Q: A phenylalanine on a loop marks this site on the target, a Big-1 domain-containing protein from Planctomycetota. The binder is a nanobody, and numbering runs sequentially along each chain.

Target: MKLVNRKSMFFYLMCIGILFMNSCAQTPPYGEAIKIIVTPHKLSICSGSEDTIFVKLLDKEGGPLFGMEVKAVSTSPTVATVTPGALTDATGKATFTVKGISPGATTIVLSVAGQKATMEVIFIEH

Starting binder: QVQLQESGGGLVQAGGSLRLSCAASGRSFSSLNMGWFRQAPGKEREFVAAINSSGSITNYADSVKGRFTISRDNAKNTVYLQMNSLKPEDTAVYYCAARGPDPNGLFRVYWGQGTQVTVSS

The predicted pose of the binder on its target:
Amino acid sequence: MKLVNRKSMFFYLMCIGILFMNSCAQTPPYGEAIKIIVTPHKLSICSGSEDTIFVKLLDKEGGPLFGMEVKAVSTSPTVATVTPGALTDATGKATFTVKGISPGATTIVLSVAGQKATMEVIFIEH
Amino acid sequence: QVQLQESGGGLVQAGGSLRLSCAASGRSFSSLNMGWFRQAPGKEREFVAAINSSGSITNYADSVKGRFTISRDNAKNTVYLQMNSLKPEDTAVYYCAARGPDPNGLFRVYWGQGTQVTVSS
């Protein structure tokens, strides 16, 4: 039986929340220290294709960050578009769809809590 | 600094519906991502649903997809969970949760006290 209150002044329960909870939730003054893992780092798309990228958010202790909004922008949306935003699930994972538009290359910029990560998309005409 | 109060729990027969509400006070509700979790006796608390601050993005546990709908009304500082086609295994204490920046810019999770949902067979 887990006691949430420890972290917590909040949690009796939750601690749970991460179950929380979370003695380890301290972050730097410029915002929460977040480890952003993007899979894949590079994606090749053929004509008429969609594919998926995953973003996993972890705190500095490796715990998953639930309920974080990750925003995504394609730097060249005429080459490929991306789901503009997603929320992380209980495992810290957010999912984005990339859709190829025309041949070329673009970068997907992912941002959350003032931090950014990128991955590359190449649209290949066959 | 955010206080959350759930309501709408109760006893319902299998196949029935309930709508949970969670009223938030303290800080600006419109800056918070909101969610619902539940905990059955003897089990760990599990994720049910989440919604971002604008309401444009939702996420659901696989066990509730197609049956539950999360929504929010930022004018009323309230998040809702519409629960349809309820099953006995949905019986749990349901907790409202909020995530958003605290005064120091850290993203914190705030919890309600829970509301009991009991689904009879």

How do they meet?

A: Binder F37 rests against that phenylalanine, target F66. Binder N33 and R99 hydrogen-bond to the backbone of target G67 and F66 respectively, while CDR2 covers target E69 and the strand from G85 to L87. All structures are computed, as is every verdict on whether binding strengthens, weakens or holds.

Q: What does G to A at position 105, in the binder's CDR3, do?

A: Predicted affinity holds level. The glycine grazes target G31 and E32, while alanine finds no lasting partner. The binder shifts, its F107 trading target M68 for D59. The starting design remains the running best.

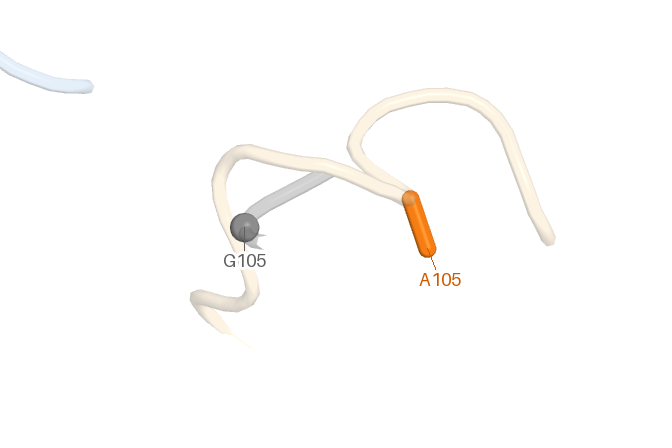
G to A at position 105, with no target residue near enough to draw; close-ups show old side chains gray, new ones orange and target residues blue. Here and below, any dashes link polar atoms that lie close in one sampled model; only those that persist from model to model count as bonds in the text.

Q: And R to F at position 108, also in CDR3?

A: Predicted affinity rises, making this the running best. Neither side chain touches the target steadily, so the benefit may be indirect: the pose adjusts, bringing binder F47 against target D89 and binder R99 against target F66.

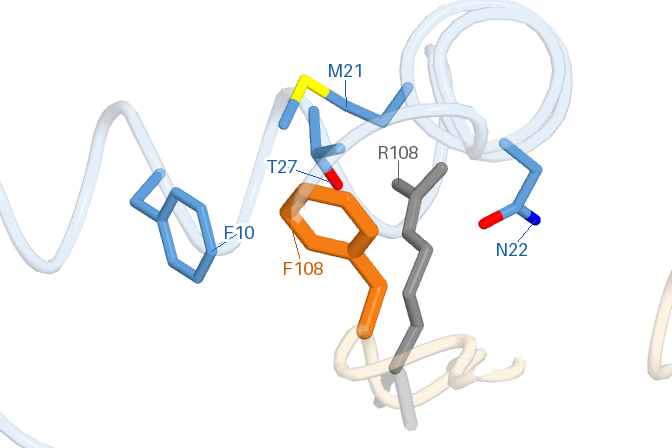
R to F at position 108, with target F10, M21, N22 and T27.

Q: What about N to D at position 59, in CDR2, with G to R at position 105?

A: Predicted affinity falls steeply, and the pair is dropped. Binder N59 hydrogen-bonds to the backbone of target L87, but the mutant cannot be placed reliably. Aspartate might repel nearby target D89, though the arginine could equally be responsible.

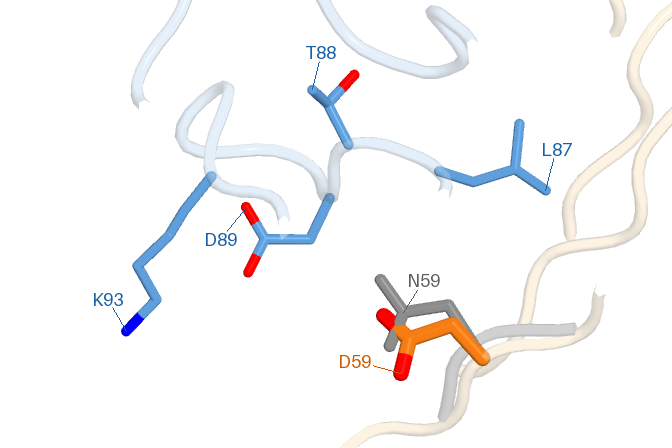
N to D at position 59 on the earlier pose, with target L87, T88, D89 and K93.

Q: G to V at position 105, plus V to M at position 109?

A: There is a large fall in predicted affinity. In the running best, binder G105 has no stable contact and V109 only brushes target F66. The mutant lacks a trustworthy pose, leaving the cause open.

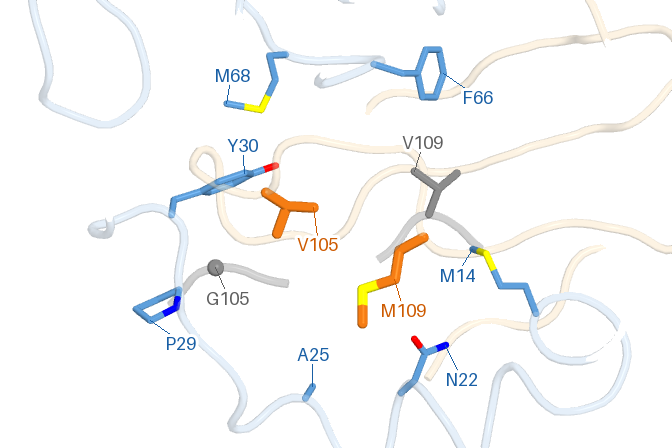
G to V at position 105 and V to M at position 109 on the earlier pose, with target residues including Y30, F66 and M68.

Q: How does P to T at position 103 fare?

A: Predicted affinity falls sharply, and no dependable binding arrangement emerges. The proline has no steady target contact here, so its rigid ring may matter by shaping CDR3.

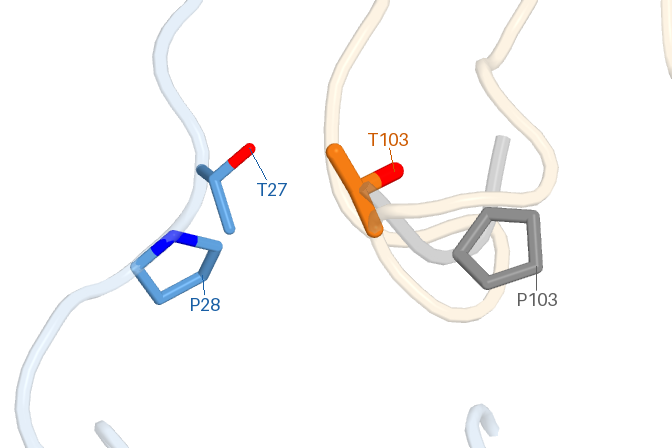
P to T at position 103, with target T27 and P28.

Q: G to I at position 100, together with F to Y at position 107?

A: Predicted affinity falls far below the running best, and the pose becomes uncertain. Binder G100 has no regular partner and F107 merely skims target P28, so lost contacts explain little. A bulky, branched isoleucine might strain the loop.

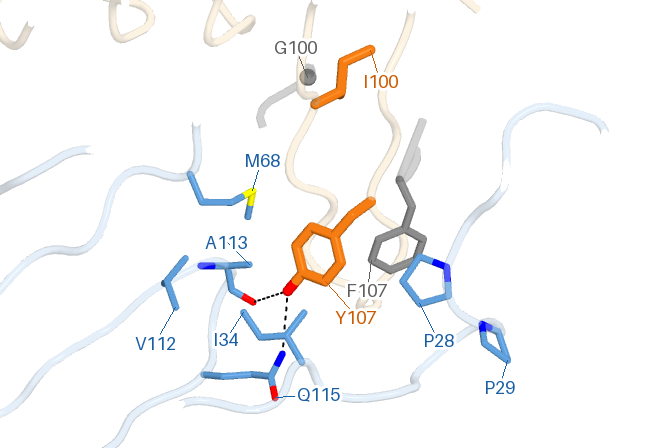
G to I at position 100 and F to Y at position 107, with target residues including P28, M68 and A113.

Q: P to N at position 101, with Y to F at position 110?

A: This mutant's predicted affinity falls, so it is set aside. Unlike proline, the asparagine hydrogen-bonds to the backbone of target E69, while position 110 stays out of contact. The binder shifts and its F108 meets target T27. These gains don't account for the decline.

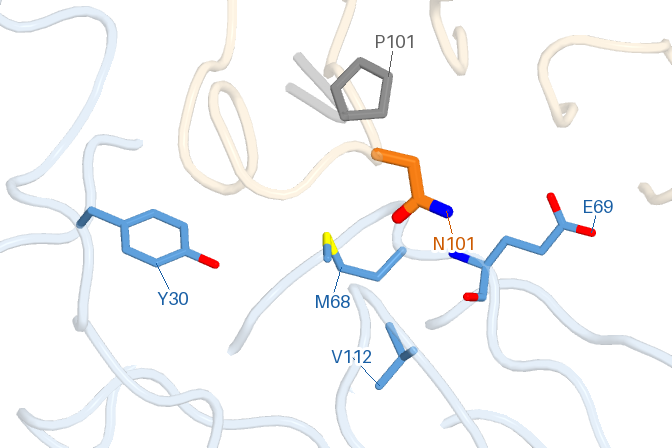
P to N at position 101, with target Y30, M68, E69 and V112.

Q: P to Q at position 101, with L to Y at position 106?

A: Predicted affinity rises, and both are carried forward. The glutamine just reaches target A113. Where leucine grazes target Y30, tyrosine lies against target E32, which also gains hydrogen bonds from the backbone of binder G105 and F107. This anchoring may outweigh binder F47 and R99 losing their packing against target F66, but neither substitution can take sole credit.

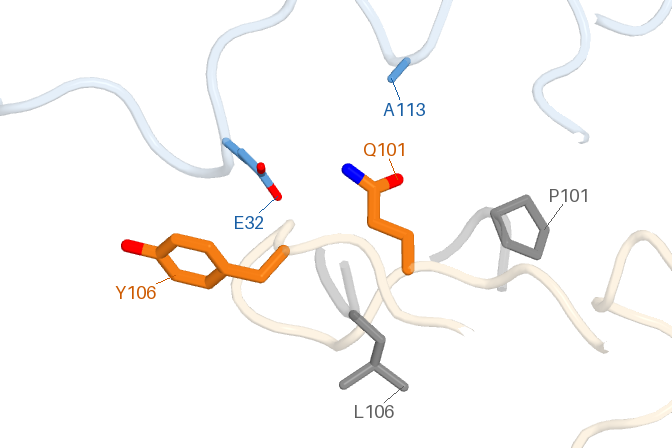
P to Q at position 101 and L to Y at position 106, with target E32 and A113.

Q: What happens with N to L at position 59?

A: A rise in predicted affinity makes this the running best. Asparagine's hydrogen bond to the backbone of target L87 gives way to leucine packing against target L87 and D89. Covering that partly greasy strand seems worth more than the polar link.

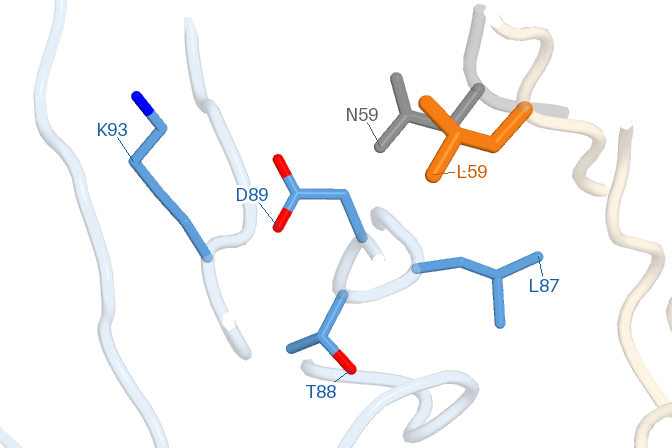
N to L at position 59, with target L87, T88, D89 and K93.

Q: G to A at position 105, combined with Y to N at position 106?

A: Predicted affinity falls, and neither is kept. Both positions leave target G31 and E32 for L65, and the asparagine pairs its backbone with target F66. Binder F107 loses its hold on target E32 and I34, which may cost more than the new contacts return.

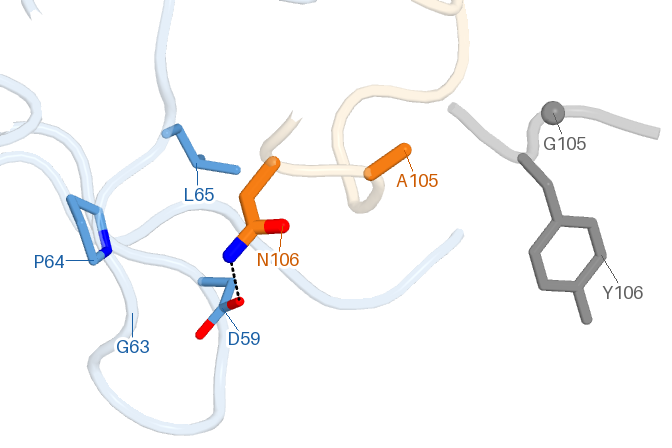
G to A at position 105 and Y to N at position 106, with target D59, G63, P64 and L65.

Q: G to A at position 100, with F to G at position 107?

A: Predicted affinity rises, and the pair joins the running best. The alanine lightly touches target M68. Glycine gives up the phenylalanine's contacts with target E32, I34, M68 and A113, and only brushes F66. As the pose shifts, binder Y106 leaves target E32, while binder Q101 settles against target M68 and E69, hydrogen-bonding to the latter's backbone. Together the substitutions may let CDR3 seat better.

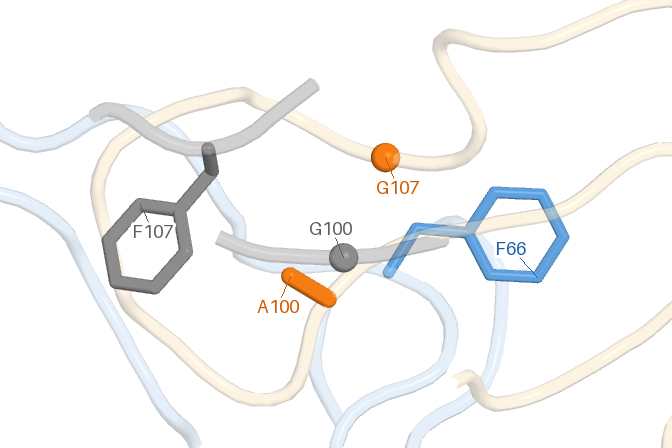
G to A at position 100 and F to G at position 107, with target F66.

Q: And returning Q to P at position 101?

A: Predicted affinity falls, so glutamine stays. Proline, with no hydrogen-bond donor, keeps none of its contacts with target M68 and E69. Binder P103 also leaves target A33 and I34, and binder Y106 leaves target P64, suggesting that glutamine holds the loop in place.

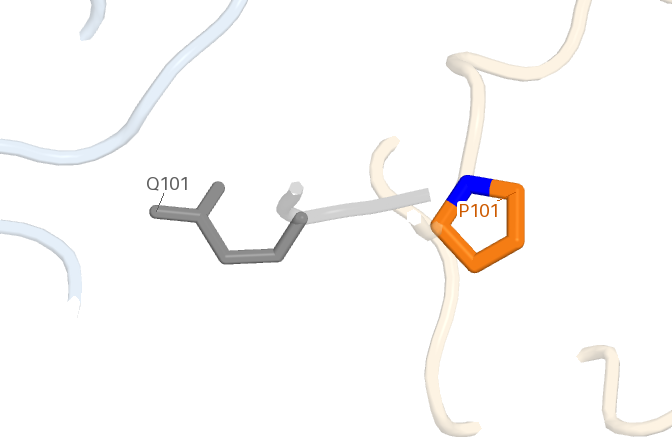
Q to P at position 101, with no target residue near enough to draw.

Q: P to A at position 103?

A: Predicted affinity barely moves, and proline is retained. Both residues nestle against target A33, I34 and L65. In this pose, a small nonpolar side chain appears sufficient.

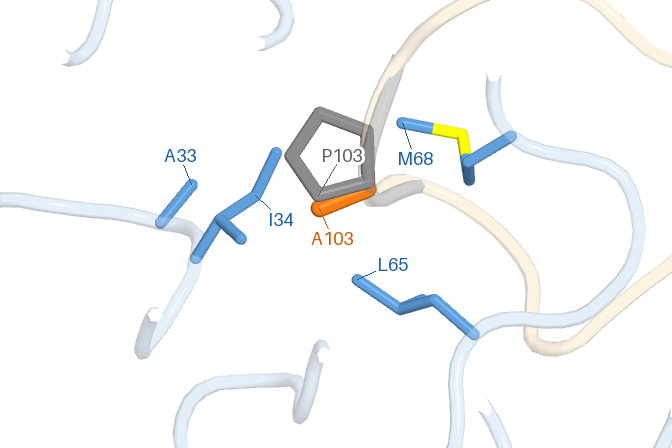
P to A at position 103, with target A33, I34, L65 and M68.

Q: What does R to Y at position 99, in CDR3, bring?

A: It brings a large fall in predicted affinity. Arginine hydrogen-bonds to the backbone of target F66 and lies along G67 and M68. Tyrosine touches target F66 and G67 but loses the bond and M68, and the binder sits differently. The long, flexible donor probably helps fix its orientation.

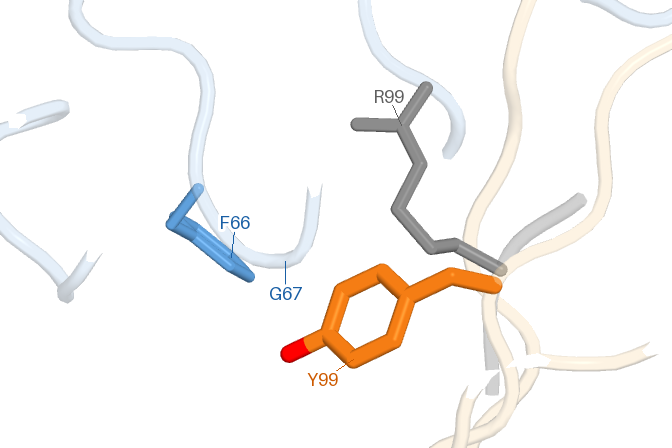
R to Y at position 99, with target F66 and G67.

Q: Y to W at position 106?

A: Predicted affinity falls, leaving the running best unchanged. Tyrosine rests against target P64 and F66, pairs backbones with F66 and hydrogen-bonds to the backbone of target A90. Tryptophan lies instead among target P28, E32, I34, L65, M68 and A113, while binder P103 loses target A33 and I34. The larger ring may not fit tyrosine's place.

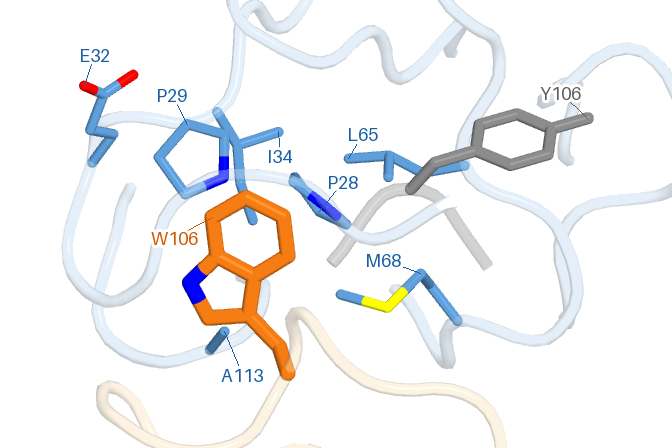
Y to W at position 106, with target residues including E32, I34, L65 and M68.

Q: And restoring F to R at position 108?

A: Predicted affinity is about the same, and phenylalanine stays. Its ring now lies against target F66 and G67, whereas arginine has no lasting contact. New contacts may compensate, including binder D102 against target Y30 and a backbone hydrogen bond between binder P103 and target G114.

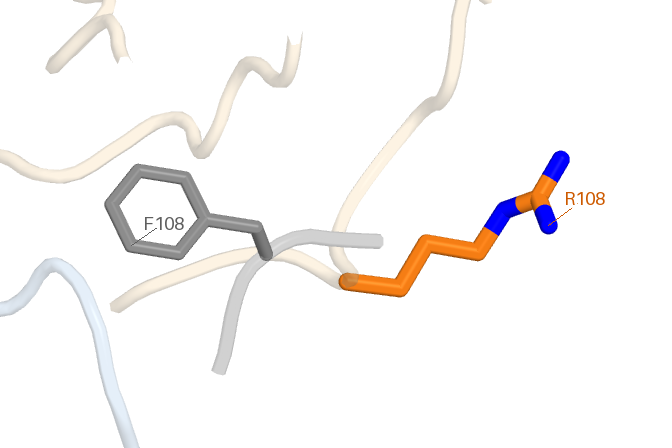
F to R at position 108, with no target residue near enough to draw.

Q: D to R at position 102, with Y to A at position 106?

A: Predicted affinity shows little change, so neither is adopted. Position 102 swaps a glancing touch on target M68 for one on A113. Alanine loses tyrosine's hydrogen bonds but meets target L65 and M68, and binder P103 pairs backbones with target G114. The rearranged loop may offset the loss.

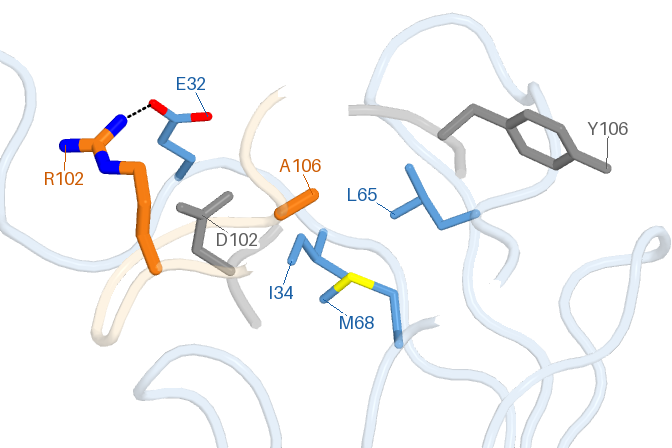
D to R at position 102 and Y to A at position 106, with target E32, I34, L65 and M68.

Q: Which design is best overall?

A: The one carrying L59, A100, Q101, Y106, G107 and F108. Its predicted affinity is far above the start's, and its interface is modelled with confidence.

Final binder: QVQLQESGGGLVQAGGSLRLSCAASGRSFSSLNMGWFRQAPGKEREFVAAINSSGSITLYADSVKGRFTISRDNAKNTVYLQMNSLKPEDTAVYYCAARAQDPNGYGFVYWGQGTQVTVSS

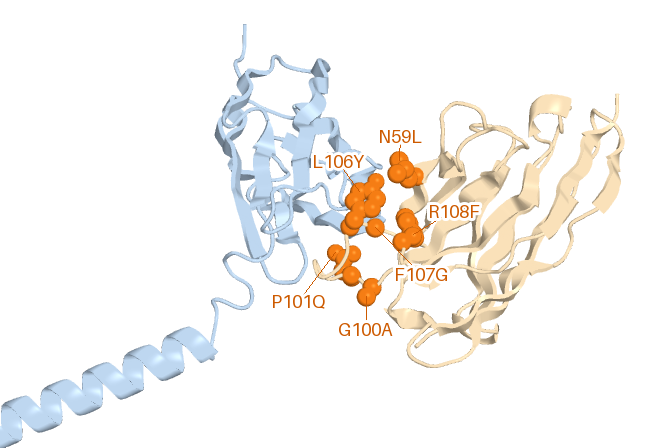
The final complex, with the target pale blue, the binder pale orange and side chains that differ from the start as orange spheres.

Q: What does this target want from a binder?

A: The predictions favor aromatic rings around target F66, supplied by binder F37, F47, Y106 and F108, although the last two can be replaced in some settings. They favor hydrogen-bond donors facing the target backbone at F66, G67 and E69: binder R99, N33 and Q101 respectively. In CDR2, binder N52 bonds to target E69, while nonpolar I57 and L59 cover the strand around target L87. Binder N33, F37, F47, N52 and I57 are never varied, so only their contacts support them.

Small nonpolar residues suit binder position 103, beside target A33, I34 and L65, and alanine at 100 with glycine at 107 is favored as a pair. In the settings tried, the predictions argue against binder Y99, T103, W106 and a return to P101. Bulk at binder positions 100 and 105 and a negative charge at 59 are also suspect, though each appears only alongside another substitution.